The target is a VapC family toxin from a Gemmatimonadota bacterium, part of a type II toxin-antitoxin system. The site combines exposed hydrophobic side chains, including V22, I25, I26 and L33, with a polar rim of loops and helix ends around E16, D31 and E70.

Target sequence, possibly one domain of the protein: MYLLDTGVVFELRRPEPHPSVVRWIIEAPSDQLFLSAATMGEIQAGIENVRDWDPRSATELEVWLEAVIESGAVLPMDAECFREYARIQHRRPRGVSSVAMIAAAARVHQLTVVTRDGQDFRRLGVACVNPFGL

Starting design, a 76-residue minibinder: SRAEERAREVRRRAKREFFIVYLLLPFLRHYRKHTSSSGSPSPRDEENRELYRLLEKKIKEFLRKAAREIERERER

The two are predicted to dock like this:
């Protein structure tokens, strides 16, 4: 089972996403693909930036994001996820880390992270796959 | 009721199967917008056309499975 990182979701939002990424998503069993709640927060932050200059587009993006959430593919950050997040963040620079939240969810649920750059996740002991095919 | 609960579960499963449609919505919109005017497809255009066909096939399978489950629930 797979956890998509935020960068992959942003790639799929592009007008012409990389064909290897599109193929990877199509060929994966749909019920094996998940998103992190951390990714929802990153997307909402982007929507707020869009709202500053184009409120109509921000509203459309929110309608899309709500549909994604209602699909049931988004994993929550429960107590075990935040306990694991704290273990990962011990002695790391201060601040919120979406990478660490995604890694925590992947550890708790034994998921493979789908990412263009797996180096940070592999350092955190998380299995990765690169859908870009390069 | 149990019938209502089963119907909700079928709809939830269908939404879960449709997750990839939401993820690929920009791809679907872009492909639809730009395919009617292409005279000589590039290798990239042919790859995207194949991917659109694969996605369409996958969506049709999801809809067919959902329809069968709804019919089975009504027979019970």
């Amino acid at each position: 089972m797979y956890l998509l990182d935020t960068g992959v979701v942003f790639e799929l939002r592009r007008p012409e996403p990389h064909p290897s990424v599109v193929r990877w998503i199509i060929e994966a069993p749909s019920d094996q693909l998940f998103l992190s709640a951390a990714t929802m927060g990153e997307i909402q932050a982007g929507i707020e930036n869009v709202r500053d200059w184009d409120p109509r587009s921000a509203t459309e993006l929110e309608v899309w994001l709500e549909a994604v959430i209602e699909s049931g593919a988004v994993l929550p950050m429960d107590a075990e996820c935040f306990r694991e997040y704290a273990r990962i963040q011990h002695r790391r620079p201060r601040g919120v880390s979406s990478v660490a939240m995604i890694a925590a969810a992947a550890r708790v649920h034994q998921l493979t992270v789908v990412t263009r750059d797996g180096q940070d996740f592999r350092r955190l002991g998380v299995a990765c796959v690169n859908p870009f095919g390069l | 009721s149990r019938a209502e609960e089963r119907a909700r579960e079928v709809r939830r499963r269908a939404k879960r199967e449709f997750f990839i449609v939401y993820l690929l919505l920009p791809f679907l919109r872009h492909y639809r917008k730009h395919t009617s005017s292409s005279g000589s497809p590039s290798p990239r255009d042919e790859e995207n056309r194949e991917l659109y066909r694969l996605l369409e096939k996958k969506i049709k399978e999801f809809l067919r499975k959902a329809a069968r489950e709804i019919e089975r629930e009504r027979e019970r």

Every structure and outcome here is a computational prediction, and none is a laboratory measurement.

The binder's first helix supplies most of the interface, while its second lies along target P19, R23 and I26. Each round makes one or more substitutions in the incumbent, the best design so far, and compares the two. Substitutions always refer to the binder.

Round 1 makes R13K, and predicted affinity is similar to the incumbent's. Neither side chain keeps a steady contact with the target, so exchanging one positive residue for another here seems to matter little. The starting design stays.

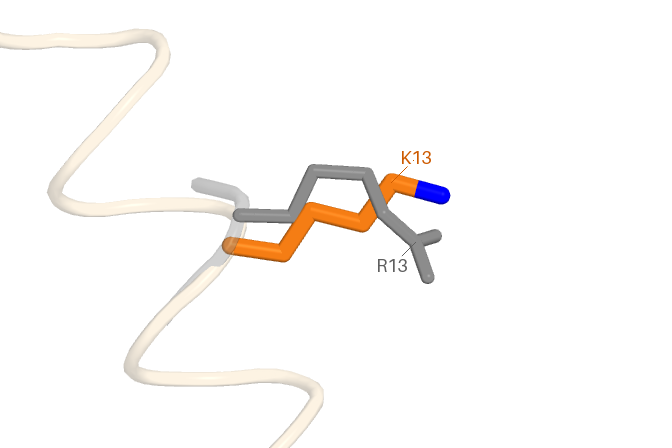
R13K, with no target residue near enough to draw; close-ups show the old side chain in gray, the new in orange and target residues in blue. Here and below, any dashes link polar atoms that lie close in one sampled model; only those that persist from model to model count as bonds in the text.

Round 2 tests R16L/Y22D/F27W, which is predicted to come out behind the incumbent. Binder R16 hydrogen-bonds to the backbone of target S30, D31 and L33, something leucine's side chain cannot do. D22 keeps the backbone hydrogen bond to target W64 but loses tyrosine's packing against A67 and S71. W27 adds a contact with target I26, while binder K15 loses its salt bridge to target E70. The losses probably outweigh the gains, though no single substitution can be blamed.

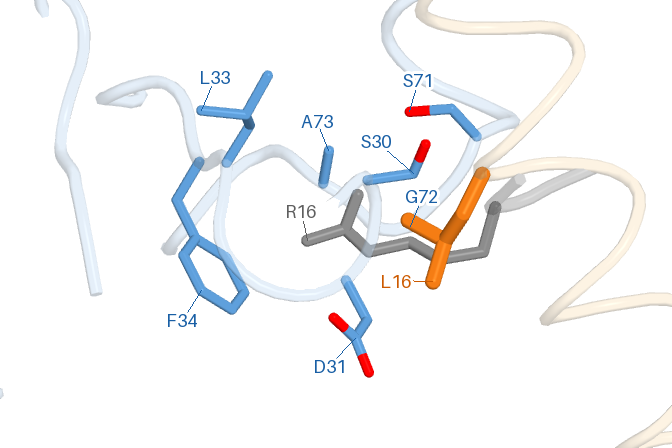
R16L beside target S30, D31, L33 and A73.

Round 3 makes F27P, and the predicted grip is far looser. The phenylalanine rests against target P17 and V22, whereas the variant cannot be placed on the target reliably. Proline removes the aromatic ring and lacks the amide hydrogen that a helix needs, and either could be responsible.

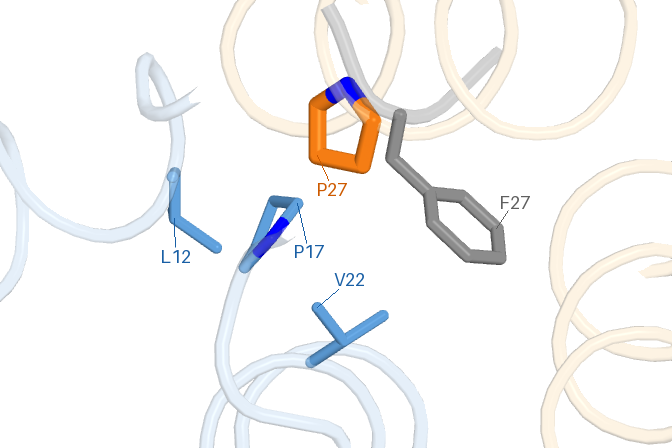
F27P with target L12, P17 and V22.

Round 4 brings in F19W, and the binder's hold is expected to loosen. Tryptophan keeps phenylalanine's contacts with target L33, L35, S71 and A73 and adds a hydrogen bond to the S30 backbone. However, binder R16 loses its bond to target L33, and binder L51 leaves target I26. The larger ring may be shifting its neighbours, so a new hydrogen bond need not be a net gain.

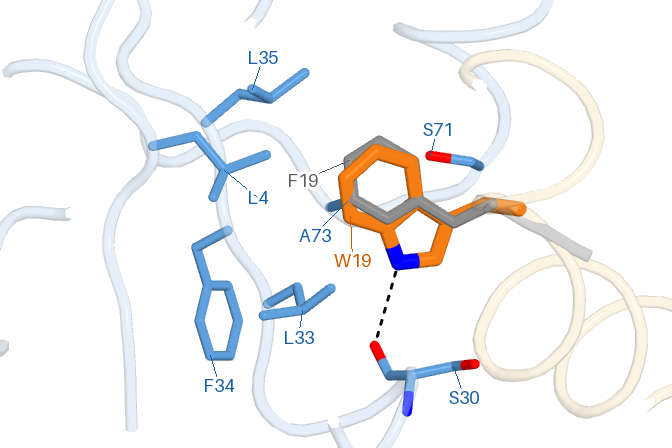
F19W among target S30, L33, L35, S71 and A73.

When you put E17F into the binder in round 5, predicted affinity rises. The glutamate sits close to target D31, another negative charge. Phenylalanine only grazes target S30, so the likelier benefit is relief of that repulsion, perhaps helped by a new contact between binder F19 and target V68. This variant becomes the incumbent.

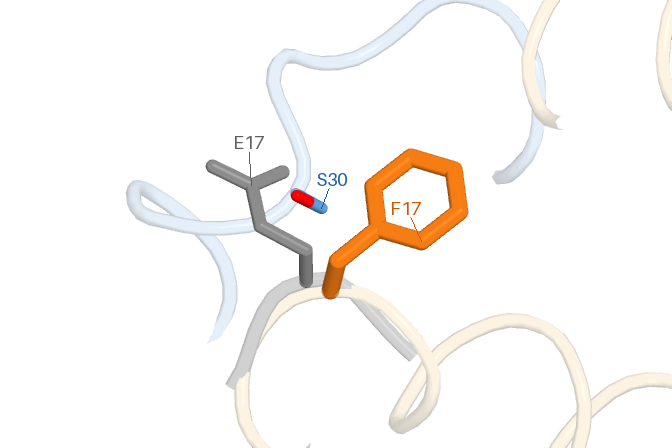
E17F next to target S30.

Round 6 combines K15I/R16L/P41G, and computed affinity decreases sharply. In the incumbent, K15 leans on target S71, R16 makes its three backbone bonds, and P41 lies in a loop with no lasting target contact. The variant has no dependable bound structure. Losing R16's bonds is a plausible cause, but the substitutions cannot be separated.

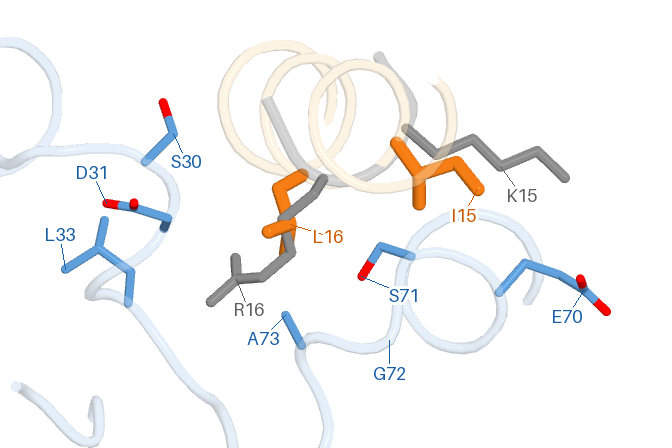
R16L and K15I near target S30, D31, L33, E70 and S71.

Round 7 makes I20W, with predicted affinity similar to the incumbent's. Isoleucine touches target I25 and S30, and tryptophan also reaches L4, L33, L35 and A73. Meanwhile, binder R16 trades its bonds to target S30 and D31 for one to G72, and binder K15 gains one to the target E70 backbone. The extra burial and the rearrangement appear to cancel, and I20 stays.

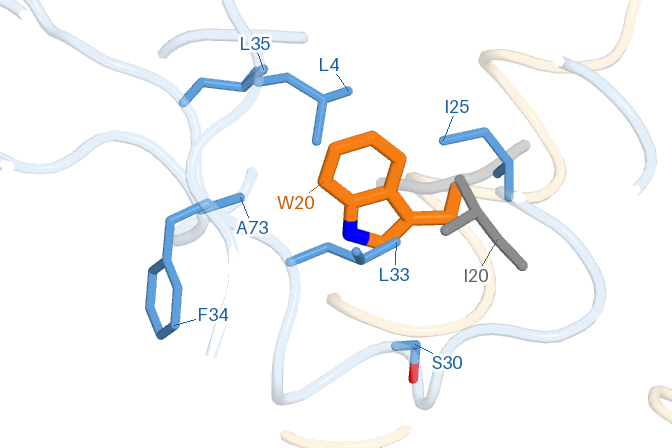
I20W among target L4, I25, L33, L35 and A73.

Round 8 tests R12K, which should come out level with the incumbent in predicted affinity. Both side chains are positive and neither engages the target consistently, so R12 is kept.

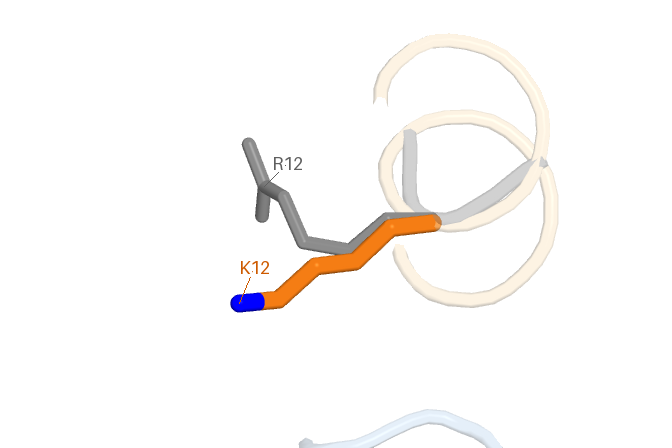
R12K, with no target residue within drawing range.

Round 9 makes F19L/Y31F/L54M, and the modelled grip is tighter than before. Where L54 barely reaches target R23 and I26, the longer, flexible methionine settles against both and against E27. Position 31 has no steady target contact either way. L19 keeps only target S71, giving up L33, L35, V68 and A73, and binder I20, L23 and H30 also shed contacts. Better packing by the second helix could contribute, but the contacts do not fully explain the gain, and no substitution is isolated. All three pass into the new incumbent alongside E17F.

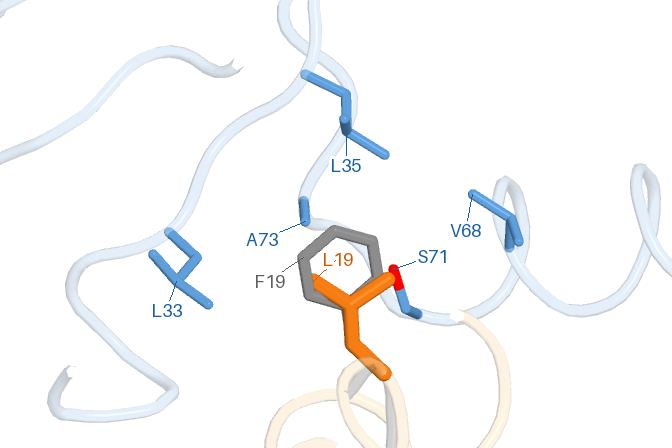
F19L beside target L33, L35, V68, S71 and A73.

Round 10 introduces F27W, and the predicted hold is about the same. Tryptophan covers target P17 and V22 as phenylalanine does, although binder M54 loses touch with target R23. This patch seems to accept either ring, and F27 stays.

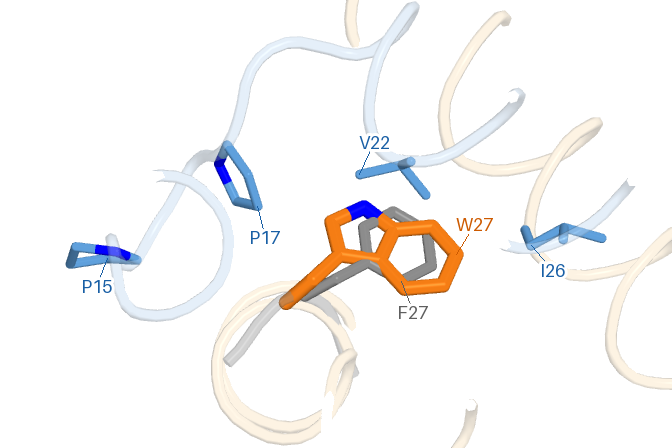
F27W with target P15, P17, V22 and I26.

When you put in S37Q in round 11, predicted affinity holds. This binder loop position makes no persistent target contact as serine or as glutamine, and the incumbent is unchanged.

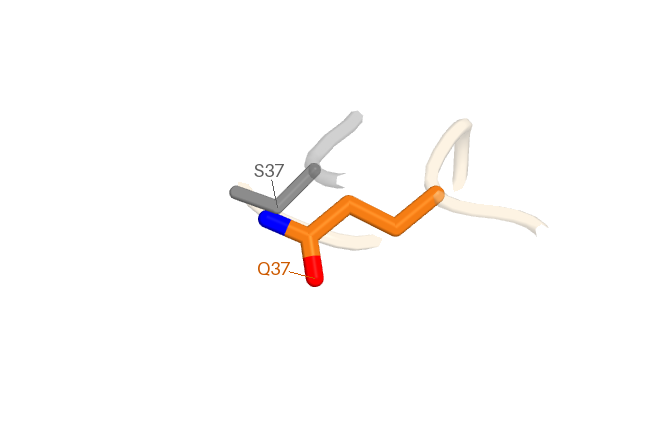
S37Q, with no target residue close enough to show.

Round 12 applies I20W to the present incumbent, and predicted affinity decreases greatly. Tryptophan keeps target I25 and adds S30, but misses L4, L33, L35 and A73, which it reaches in round 7. The contacts alone do not account for so large a drop. The background now carries F19L/Y31F/L54M, and the changed neighbour at 19 may alter how the ring fits. A substitution tolerated in one design needs retesting in the next.

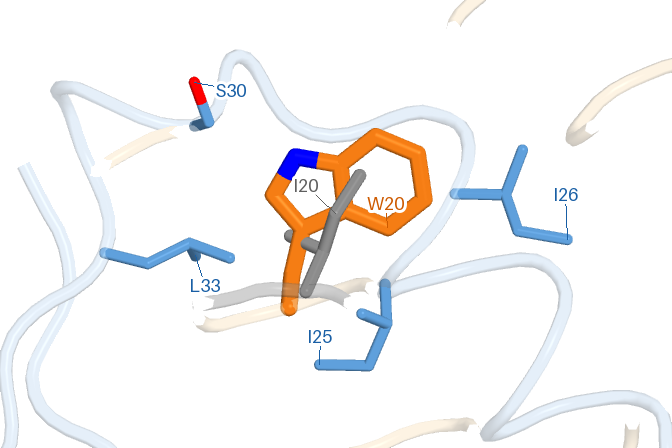
I20W with target I25, I26, S30 and L33.

Round 13 makes L19Q/Y22L/L23Y, and predicted affinity is far lower. In the incumbent, L19 touches target S71, Y22 lies against A67, and L23 brushes L4 and L12. No trustworthy complex emerges for the variant. Adding polarity, removing one ring and inserting another may together spoil the fit of this helix face.

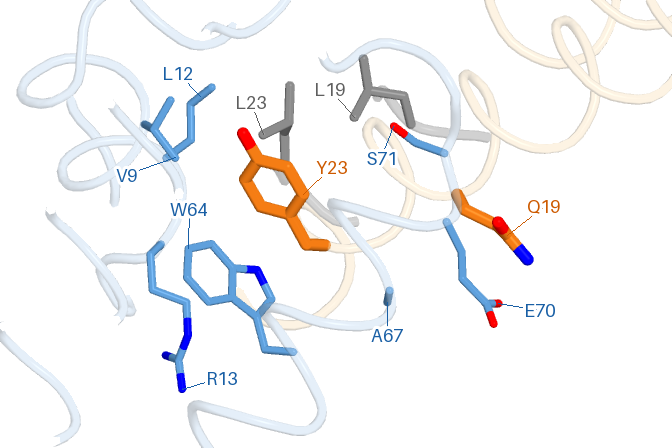
L19Q and L23Y near target L12, W64, A67 and S71.

Round 14 tests K15I/R16L/L24H, which is expected to finish far behind the incumbent. It removes the groups that form a salt bridge with target E70 and hydrogen bonds with the S30, D31 and L33 backbone. It also puts polar histidine where leucine nestles among target V22, I25 and I26. Any of these could hurt, and the variant's placement is too uncertain to tell which.

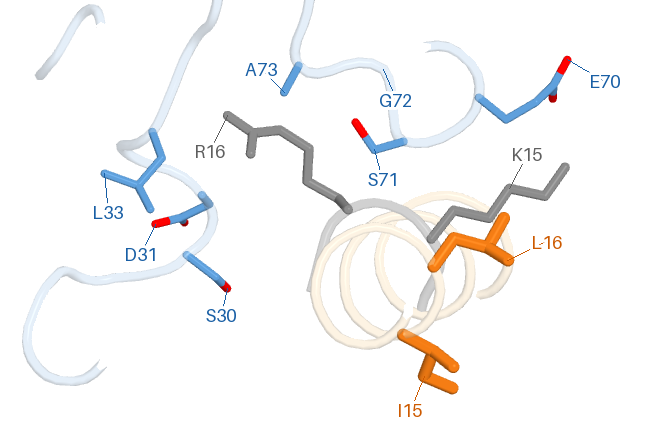
R16L and K15I laid onto the earlier design's pose, near target S30, D31, L33 and E70.

Round 15 makes I20W/L24H/E47L, and the predicted grip is much looser. The original side chains meet target I25, the V22/I25/I26 patch and P19, respectively, while the variant finds no convincing position. I20W alone is already costly in this background, so the round says little about the other two.

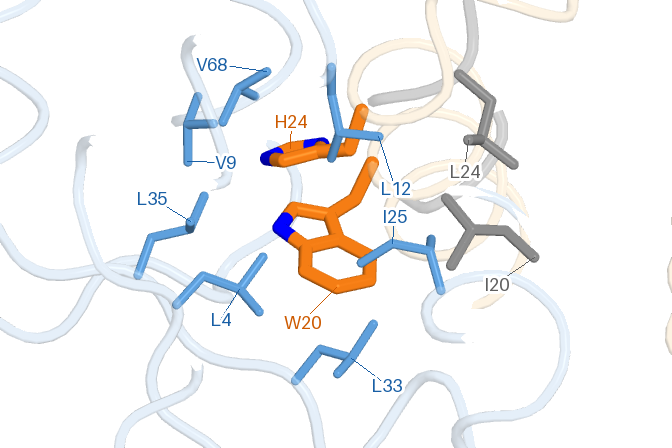
I20W and L24H laid onto the earlier design's pose, near target L4, L12, I25 and L33.

Round 16 brings in R12K/K15I/F62L, and the modelled hold loosens markedly. I15 touches target S71 but cannot replace lysine's salt bridge to E70, and binder L19 loses its own contact with S71. K12 stays clear of the target, and L62 just skims target S30, where F62 has no steady contact. The lost charge pair is a suspect, though F62L might also disturb the binder's fold.

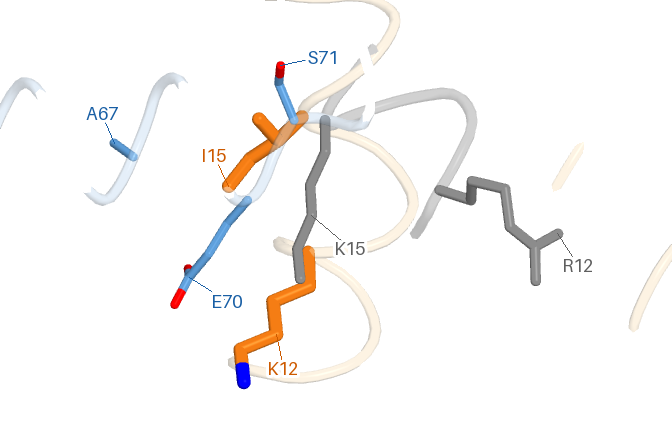
K15I and R12K, with target A67, E70 and S71.

When you put in F17S/P26Y/M54I in round 17, predicted affinity falls steeply. S17 grazes target S30 much as F17 does, and Y26 adds a hydrogen bond to target R13, which proline only rests against. Branched I54 keeps target I26 but loses R23 and E27. That loss may matter, as may removing a proline that probably bends the first helix. New target contacts from binder R16 and L19 do not rescue the variant.

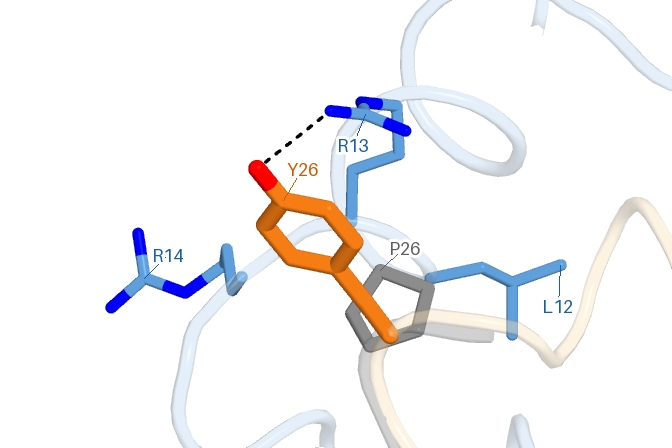
P26Y beside target L12, R13 and R14.

Round 18 makes R16L alone, and predicted affinity decreases sharply. Leucine retains a contact with target A73 but loses the packing against D31 and all three bonds to the S30, D31 and L33 backbone. Arginine's guanidinium group can donate hydrogen bonds to several carbonyls at once, which likely makes it an anchor. This fits the setbacks in rounds 2, 6 and 14, all of which include R16L.

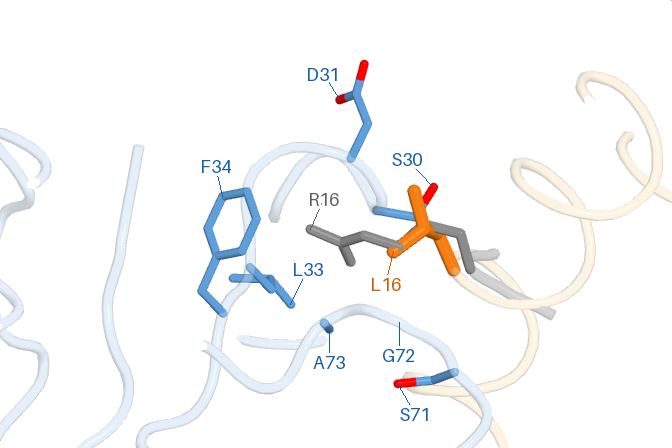
R16L with target S30, D31, L33 and A73.

Round 19 makes F27N, and predicted affinity is far lower. Asparagine hydrogen-bonds to the backbone of target L12 and R14 and still touches P17, but it loses V22, and binder L55 leaves target I26. Taken with F27P and F27W, this suggests that the position needs a broad hydrophobic surface, which small polar contacts do not replace.

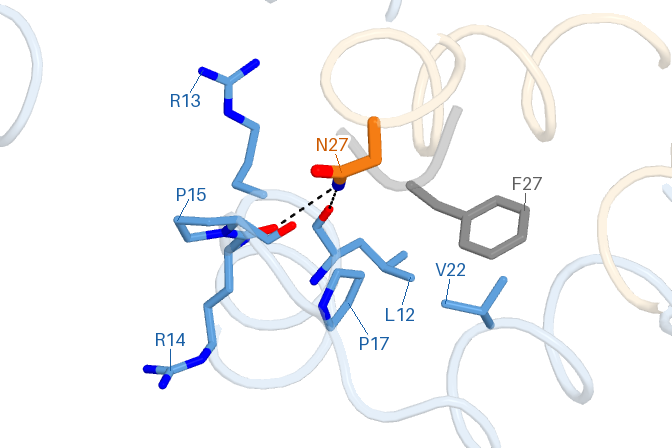
F27N among target L12, R14, P17 and V22.

The best design is the round 9 incumbent, carrying E17F/F19L/Y31F/L54M. It is predicted to bind far better than the starting design, with a confidently modelled interface.

Final design: SRAEERAREVRRRAKRFFLIVYLLLPFLRHFRKHTSSSGSPSPRDEENRELYRMLEKKIKEFLRKAAREIERERER

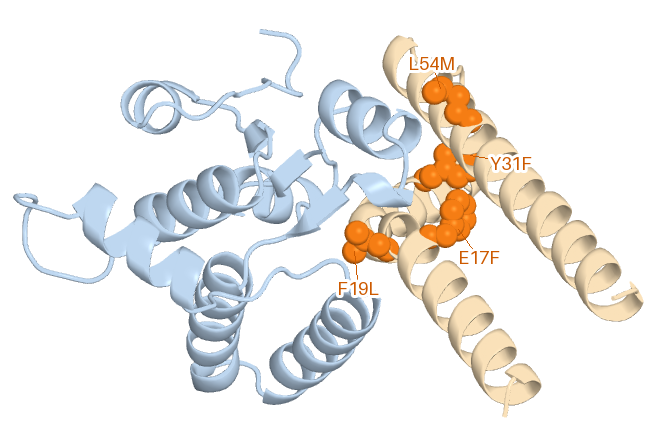
The final complex, with the target in pale blue, the binder in pale orange and the side chains that differ from the start as orange spheres.

For this target, the predictions most clearly favor arginine at binder position 16, bonding to the target's S30, D31 and L33 backbone, and an aromatic ring at 27, covering target P17 and V22. They also favor removing the negative charge at 17, beside target D31, where phenylalanine serves.

Around these, the favored design lays hydrophobic I20, L24, L51, M54 and L55 over the target's V22 to E27 stretch. Binder K15 and R44 pair with target E70 and E16, and binder K58 bonds to the target's I26 and A28 backbone. These choices are less certain, since most are changed only in combination or not at all. Binder positions 12, 13 and 37 accept the polar swaps tried.

The predictions argue against leucine at 16, proline or asparagine at 27, and tryptophan at 19 or, in the final background, at 20. Extra contacts alone are a poor guide here, and the favored binder is one that covers the hydrophobic patch while keeping its polar anchor in place.